How can a small helical protein hold on to a surface that mixes greasy side chains with exposed backbone and a few charges? Nonpolar groups need a snug cover, while any polar group taken out of water needs a new partner. That is the problem posed by this site on a VapC family toxin, from a type II toxin-antitoxin system of Verrucomicrobiaceae. Nothing here has been measured: every structure and outcome is a computed prediction.

The target sequence is: MSVCADTGFIVKLYLKEANSPQALALLASLSPPIFVTTWHVLEVSNAIQRAVFVGGITPAQASQLLSIFDSDLRNGVFNLVEIDHDAVLELARRLTLNHTPVIGTRSLDVLHVASAIELEATDFVSFDQRQRDAAKAEGLNILP

The starting binder, 64 residues long, is: SDEEKLLEILEAVEKGEVDEEQKEELEEIMERYGMAAAALRMYLDDGEYDIVAMIIQAFIESRR

The two are predicted to dock like this:
């Protein structure tokens, strides 16, 4: 079993959001590390800093969360992998052509699904219905 | 064993009697098993023990 996730799932492990309890419980039930890419690293870092912008946390709290995230990456809490970015973008374009008119997926939605496919993931973790629908259509098992 | 420690912590959480040492021990155990737990500590500190108990139960069950 190889598990990929969208960024929204990873963010819920660091910020208290509506589905954070479910995200933490799901992560607790998984054994192998979830695959992440440098796109996840960028997007998680951005989401934590945006939490400062909207007033949800202080700059000091964000610095601590970023430090924890960096430590988790170094310690193998996630499996940080390299991807073929051009292949992912080409696949993401095909997913857009095939699914966006019906499902309404946005660019980053198809990028995460395309990354999971390129990494040959079996499972995709997302609470975003559009990403879940696109991933399911591409044959990925959806979690939860 | 780690499961015995987790069951003890779970009992304390369910009673609302978890102390700082137990919170640190929970984090240490989960980190050894490769779990990202930053948000879990926030729930612990805010006293949202129903959520914490659910996560500990899921953790224990998945490893039996």
């Amino acid at each position: 079993m190889s598990v990929c996730a969208d960024t929204g799932f990873i963010v819920k492990l660091y910020l208290k959001e509506a589905n954070s309890p479910q995200a933490l419980a799901l992560l607790a039930s998984l054994s192998p590390p979830i695959f992440v890419t440098t796109w996840h690293v960028l997007e998680v870092s951005n989401a934590i800093q945006r939490a400062v912008f909207v007033g949800g946390i202080t700059p000091a709290q964000a610095s601590q969360l970023l430090s924890i995230f960096d430590s988790d990456l170094r310690n193998g809490v996630f499996n940080l992998v390299e991807i073929d970015h051009d292949a992912v973008l080409e696949l993401a374009r095909r997913l857009t052509l095939n699914h966006t008119p019906v499902i309404g997926t946005r660019s980053l939605d198809v990028l995460h699904v395309a990354s999971a496919i390129e990494l040959e993931a079996t499972d995709f973790v997302s609470f975003d219905q559009r990403q879940r629908d696109a991933a399911k259509a591409e044959g990925l098992n959806i979690l939860p | 064993s780690d499961e015995e420690k987790l069951l003890e912590i779970l009992e304390a959480v369910e009673k609302g009697e978890v102390d700082e040492e137990q919170k640190e021990e929970l984090e240490e155990i989960m980190e050894r098993y490769g779990m990202a737990a930053a948000a879990l500590r926030m729930y612990l500190d805010d006293g949202e023990y129903d959520i914490v108990a659910m996560i500990i139960q899921a953790f224990i069950e998945s490893r039996r």

The binder's third helix lies against target Leu13, Tyr14 and Lys16, reaching Leu65 and Ile68. Its fourth follows the target helix that carries Pro21, Leu24, Ala25 and Ala28. Every edit is to the binder, and each trial is made from and compared with the running best, initially the starting design.

Q: How does Y43L change affinity for the target?

A: It probably lowers it sharply. Binder Tyr43, in the third helix, spreads across target Lys16, Ser20, Pro21 and Leu24. With leucine there, the complex has no dependable predicted arrangement. This single edit suggests that a shorter, branched side chain cannot replace the broad ring. The start remains the running best.

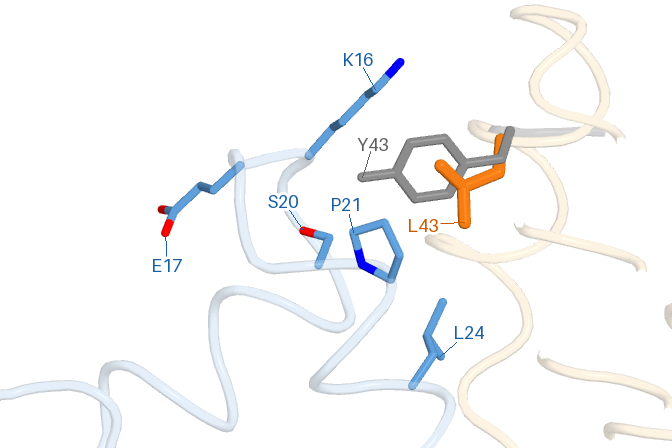
Y43L beside target Lys16, Ser20, Pro21 and Leu24, with the old side chain gray, the new one orange and target residues blue, as in all close-ups. These views use one predicted model apiece and draw its polar contacts as dashes; a bond that most other predictions lack is treated as absent in the text.

Q: What is the verdict on A39G, E48D and R63L together?

A: Strongly detrimental, by prediction. Binder Ala39 touches target Leu13 and Tyr14 and makes a backbone-to-backbone hydrogen bond with Leu13. Binder Glu48 forms a salt bridge with target Lys16, and Arg63 hydrogen bonds to the backbone of target Ala28. Glycine may loosen the helix, aspartate shortens the acid's reach, and leucine has no side-chain donor. The placement becomes uncertain, and all three edits are dropped.

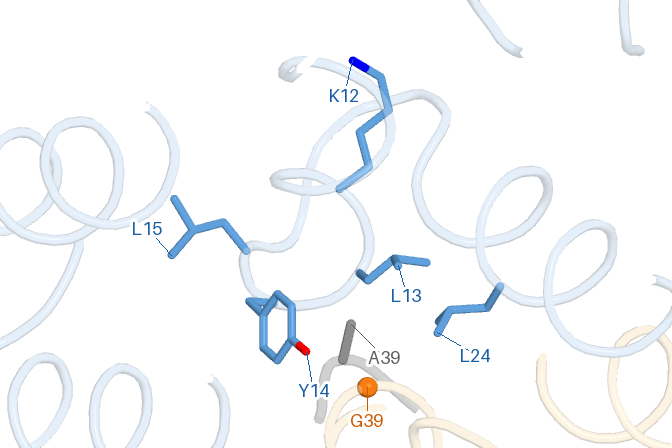
A39G near target Leu13, Tyr14 and Leu24.

Q: Do G34I, A39I and M42Q damage binding to the target?

A: They do; predicted binding suffers badly. Loop residue Ile34 meets target Gly76 and Val77, where glycine only grazed Val77. Ile39 keeps the backbone bond and reaches target Leu15, Lys16 and Leu24, but leaves Tyr14. Gln42 trades methionine's contacts with target Lys16 and Leu65 for a hydrogen bond to the Tyr14 backbone. Meanwhile, binder Ala36 loses target Phe78, and binder Tyr43 loses target Leu24. The new contacts apparently fail to repay the old, so the set is discarded.

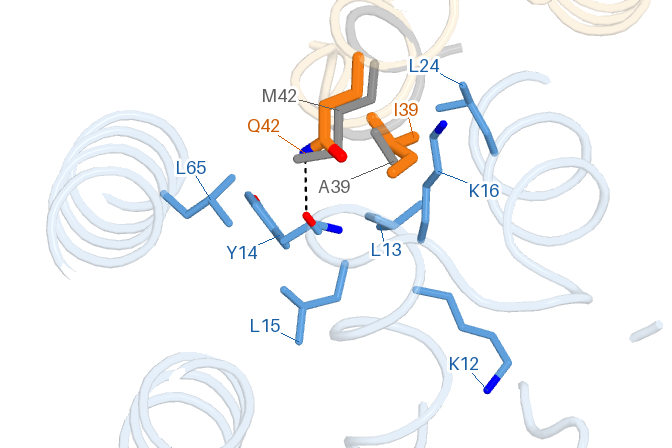
A39I and M42Q among target Leu13, Tyr14, Lys16, Leu24 and Leu65.

Q: How would you describe the impact of M42T, I51L and A58R on binding?

A: Very negative, most likely. Threonine lacks the length with which binder Met42 reaches target Lys16 and Leu65. In the fourth helix, Leu51 reshapes the contact with target Pro21, and Arg58 puts a long, charged chain where alanine fits against target Ala25. No reliable complex emerges to show which matters, and none is kept.

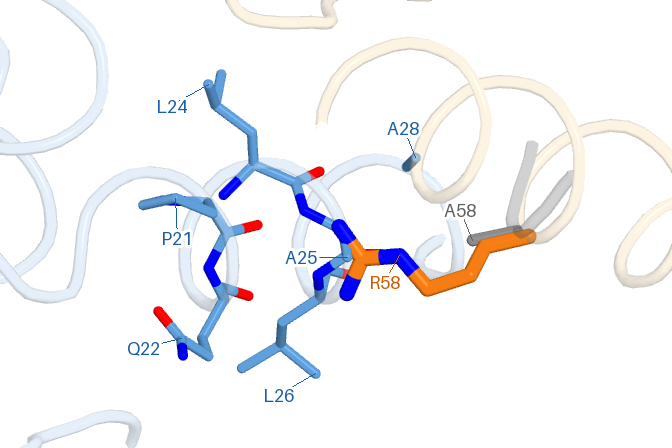
A58R near target Leu24, Ala25 and Ala28, with the variant laid onto the earlier design's pose.

Q: How do A39W, D46Q and E48I change affinity?

A: They probably reduce it greatly. Binder Asp46 and Glu48 both pair with target Lys16, and neither replacement carries a charge. Tryptophan also asks for far more room beside target Leu13 and Tyr14 than alanine does. Lost charge or crowding could explain why the docking is left unresolved. The running best stands.

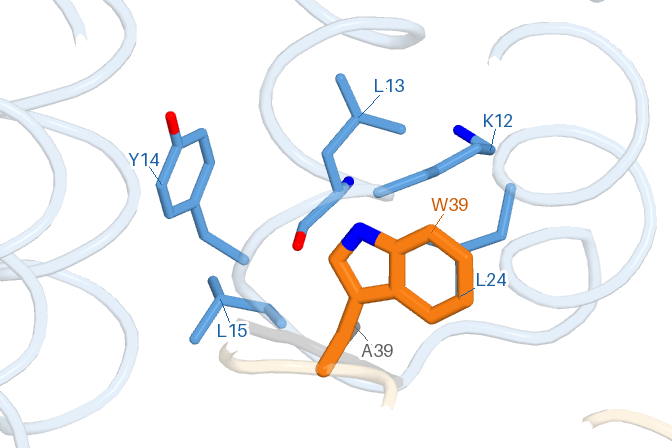
A39W near target Leu13, Tyr14 and Leu15, with the variant superposed on the earlier design's pose.

Q: And the verdict on L40M, I55V and R63K?

A: Predicted to be highly detrimental. Binder Leu40 only brushes target Leu24, Ile55 rests against it, and Arg63 bonds to the target's Ala28 backbone. Each replacement keeps the general chemistry, yet the binder finds no well-defined position. The contacts do not explain so large a loss, and the edits are set aside.

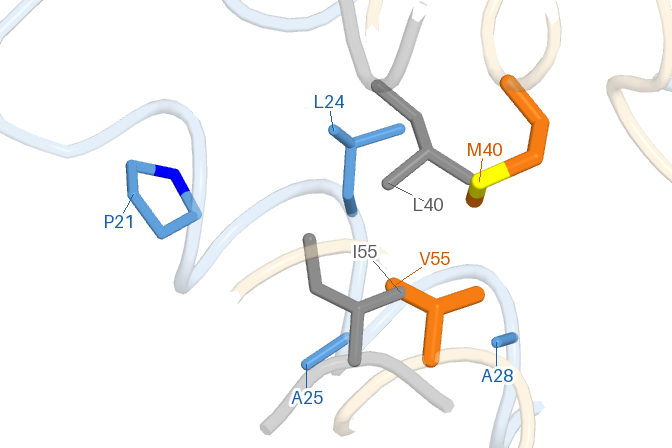
I55V and L40M near target Pro21, Leu24 and Ala25.

Q: Do D46V and M54V harm binding?

A: They do; modelled binding falls steeply. Val46 cannot form aspartate's salt bridge with target Lys16, and Val54 has less reach toward target Pro21 than methionine. Valine also favors helices less than methionine does. The prediction settles on no clear complex, and neither edit is retained.

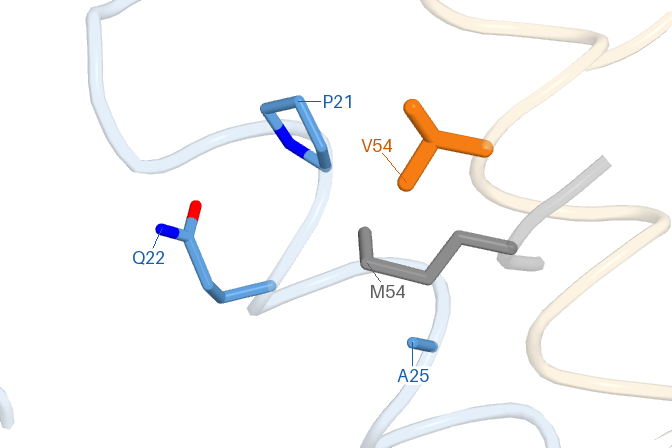
M54V facing target Pro21, Gln22 and Ala25.

Q: What impact do A37V, Y43M and D46E have on binding?

A: A strongly negative one, most likely. Binder Ala37 lies at the fringe of target Leu13, and Glu46 preserves the charge that pairs with target Lys16. Met43 gives up the ring over target Pro21 and Leu24, making it a plausible cause in light of Y43L, though not an isolated one. The binding geometry is uncertain, and the start still leads.

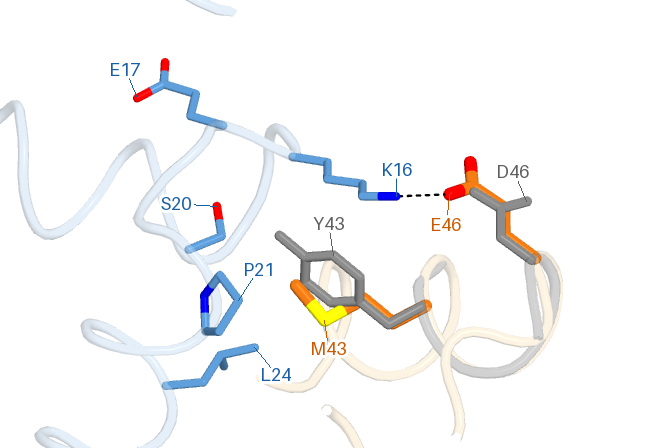
Y43M and D46E around target Lys16, Ser20, Pro21 and Leu24.

Q: How do L40F, Y43W and F59M change affinity?

A: They probably weaken it a great deal. Phe40 adds bulk near target Leu24, and Met59 removes the ring that covers target Ala28. Trp43 remains aromatic, but is wider than tyrosine and lacks its hydroxyl. No trustworthy placement results, so a ring at binder position 43 is not enough in this company. All three are dropped.

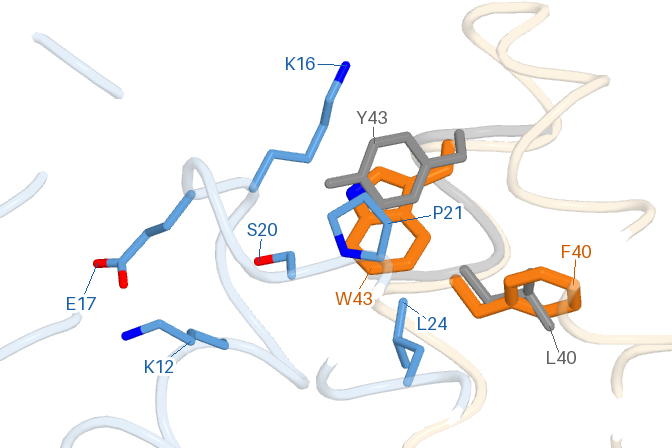
Y43W and L40F near target Lys16, Pro21 and Leu24, with the variant overlaid on the earlier design's pose.

Q: What is the verdict on S62K?

A: Beneficial, by prediction. Near the end of the fourth helix, binder Ser62 touches target Ser29 and hydrogen bonds to the Ala28 backbone. Lysine gives up that bond, keeps the Ser29 contact and extends to target Ser31, forming a hydrogen bond there. Binder Ala36 also gains contact with target Tyr14. A long chain with a polar tip seems to suit this serine-rich edge. The S62K design becomes the running best.

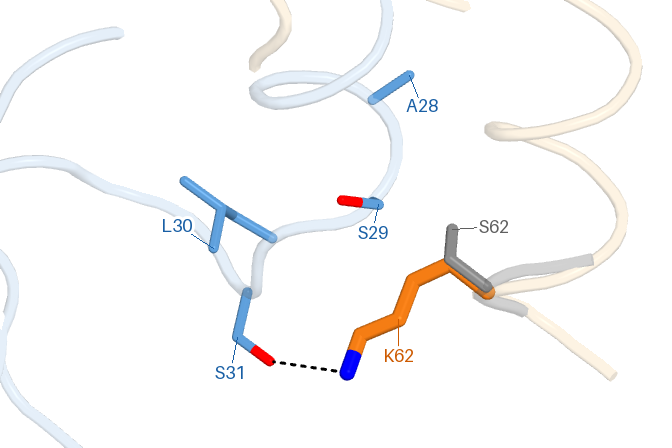
S62K beside target Ala28, Ser29, Leu30 and Ser31.

Q: Does A39L damage binding?

A: It does; predicted binding suffers. Leucine keeps alanine's contacts with target Leu13 and Tyr14 and adds Leu15, Lys16 and Leu24, but the backbone hydrogen bond to Leu13 disappears. Binder Ala38 gains target Ile68, and Met54 and Ala58 gain target Ala25, whereas binder Ala36 loses target Tyr14 and Phe78, and Leu40 loses target Leu24. The larger side chain seems to shift the binder at a net cost in this setting. The running best is unchanged.

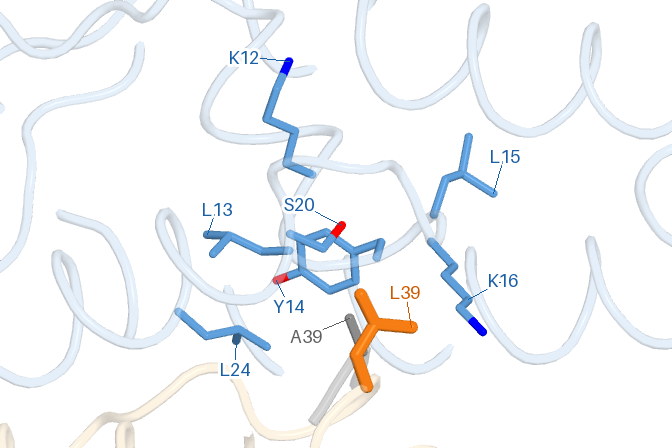
A39L among target Leu13, Tyr14, Leu15, Lys16 and Leu24.

Q: How would you describe the impact of A37Y on binding?

A: Negative, most likely. Binder Ala37, early in the third helix, skims target Leu13, while tyrosine finds no lasting partner on the target. Neighboring Ala36 loses target Tyr14 and Phe78. The ring may disturb the local seating without offering anything in return, and the edit is not adopted.

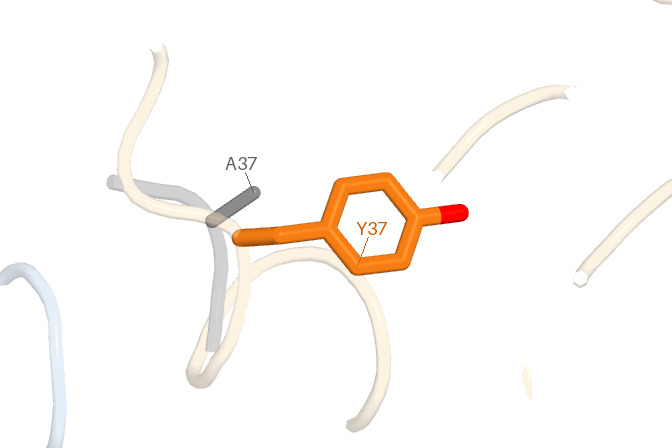
A37Y, with no target residue close enough to be drawn.

Q: How do G34L, Y43Q and F59L change affinity?

A: They probably cut it severely. Leu34 replaces a flexible loop glycine lying close to target Pro32 and Val77. Gln43 and Leu59 remove the rings over target Pro21 and Leu24 and over Ala28, respectively. Lost nonpolar coverage is a reasonable guess, but the complex is too uncertain to check. The S62K design stays ahead.

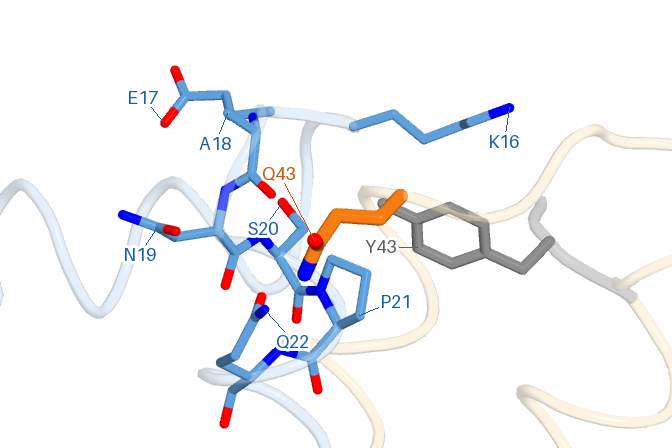
Y43Q near target Lys16, Ser20 and Pro21, with the variant placed on the earlier design's pose.

Q: Your verdict on F59A and K62R?

A: Expected to be very detrimental. Ala59 strips away most of the side chain covering target Ala28. Arg62 keeps the positive charge but changes the shape of the group that bonds to target Ser31. The missing ring is the larger chemical change, although the poorly defined complex cannot separate the two. Both are discarded.

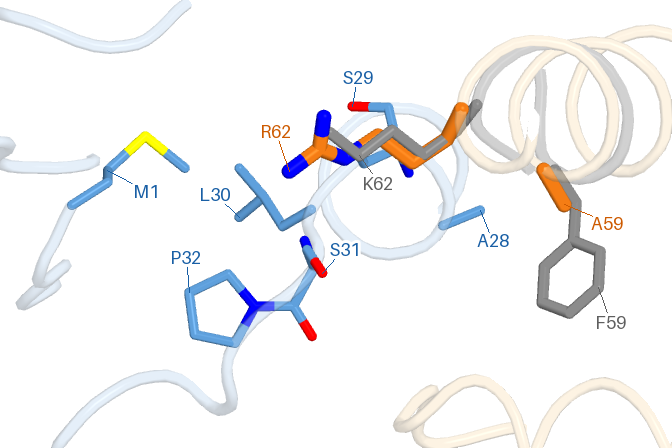
K62R and F59A beside target Ala28, Ser29 and Ser31.

Q: Do I55H and A58V hurt binding?

A: They do; computed binding drops sharply. His55 puts a polar ring where isoleucine meets the nonpolar target Leu24 and Ala25. Val58 adds branching where alanine lightly touches target Ala25, Ala28 and Ser29. Either could keep the helices from lying close, and no convincing arrangement is found. Neither goes forward.

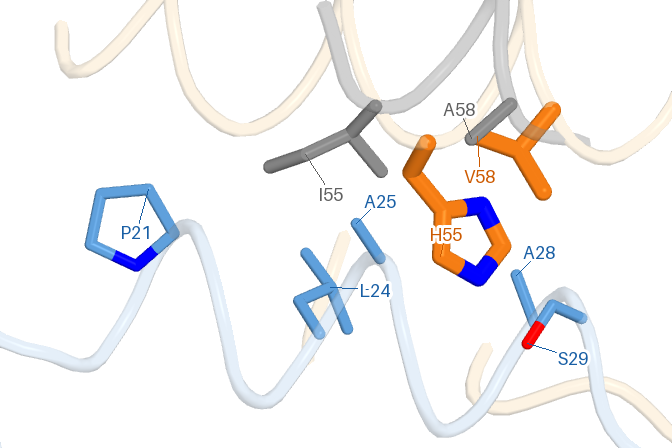
I55H and A58V along target Leu24, Ala25, Ala28 and Ser29.

Q: What impact do A39E and M54W have on binding?

A: A heavily negative one, most likely. Glu39 brings a charge to the spot beside target Leu13 and Tyr14, where shedding water could be costly. Trp54 puts a large, rigid ring in place of the pliable methionine against target Pro21. The binder's position becomes doubtful, and the running best holds.

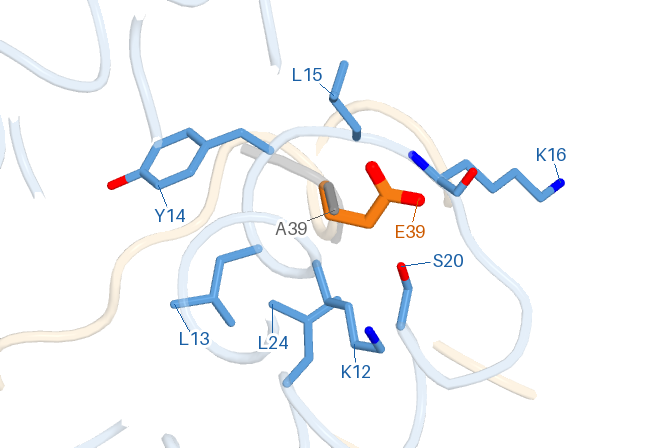
A39E amid target Leu13, Tyr14, Lys16 and Leu24.

Q: How do A37Y, A38V and I55V change affinity?

A: They probably raise it. Binder Ala38 touches target Tyr14, and valine extends that contact to target Leu65 and Ile68. Val55 keeps isoleucine's contacts with target Leu24 and Ala25, while Tyr37 again has no steady partner. Binder Ala39 trades target Tyr14 for Leu24, and Ala36 loses target Tyr14 and Phe78. Since A37Y alone was unfavorable, better filling of the nonpolar patch by Val38 is a plausible explanation, but no variant isolates it. All three edits join S62K in the running best.

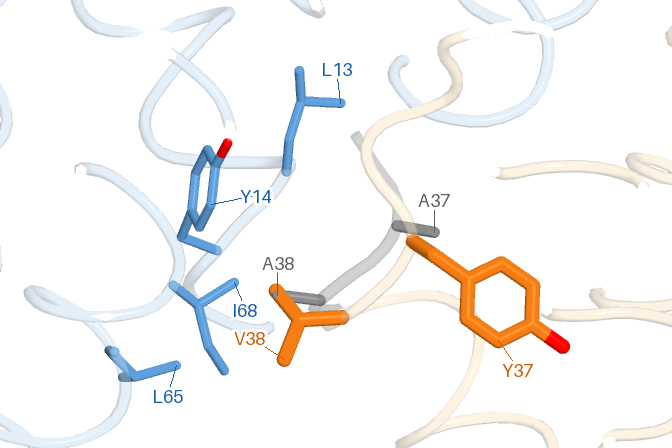
A38V and A37Y near target Leu13, Tyr14, Leu65 and Ile68.

Q: What is the verdict on E31K and A39L?

A: Predicted to be beneficial. Binder position 31, in the second helix, reverses its charge but has no persistent target contact in either form. Leu39 gives up alanine's backbone bond to target Leu13 and its contact with Leu24, and now nestles against Leu13, Tyr14, Leu15 and Lys16. Binder Met35 and Leu40 lose target Leu24, and Tyr43 loses target Lys16. A39L was unfavorable earlier, so the three intervening edits, the new lysine, or both may account for the difference; the contacts do not settle it. Both edits are kept.

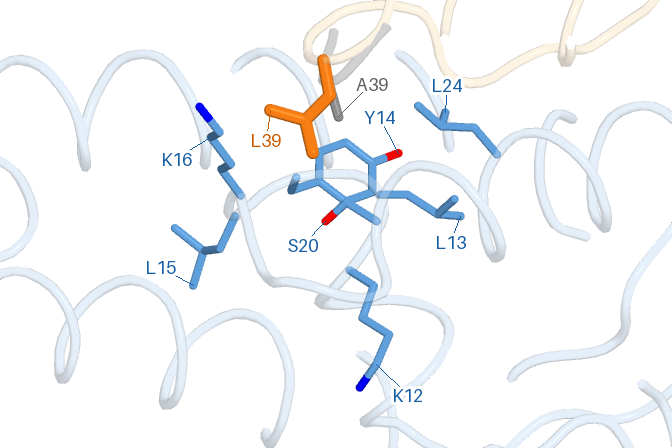
A39L beside target Leu13, Tyr14, Leu15 and Lys16.

That design is the overall best, carrying E31K, A37Y, A38V, A39L, I55V and S62K. It has a confidently modelled interface and is predicted to be far better than the start.

Its sequence is: SDEEKLLEILEAVEKGEVDEEQKEELEEIMKRYGMAYVLLRMYLDDGEYDIVAMVIQAFIEKRR

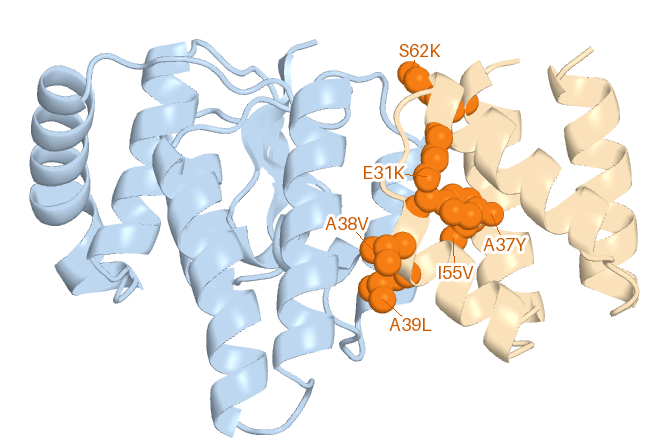
The whole final complex, with the target pale blue, the binder pale orange and the side chains that differ from the start as orange spheres.

What, then, does this target want? The predictions favor a largely nonpolar binder face. Val38 meets target Tyr14, Leu65 and Ile68, and Met42 lies along target Lys16. Leu39 covers target Leu13 through Lys16, though it is favored only alongside other edits. Tyr43 spans target Pro21 and Leu24, and every variant replacing it fares much worse, including the lone change to leucine.

Along the target helix from Pro21 to Ala28, the favored design places binder Ile51, Met54, Val55, a small Ala58 and an aromatic Phe59, with Met35 also reaching target Leu27 and Ala28. At the polar edge it uses long hydrogen-bond donors: Lys62 for target Ser31, the only gain traced to a single edit, and Arg63 for the target's Ala28 backbone.

With less certainty, because these edits came in groups, the predictions discourage glycine, tryptophan or a charge at binder position 39, a polar ring at 55, extra bulk at 58 and loss of the ring at 59. Variants altering Asp46 or Glu48 also fare poorly, although their salt bridges are not among the final contacts. Above all, the predictions favor side chains that fit with their neighbors, since reaching more target residues does not by itself improve a design.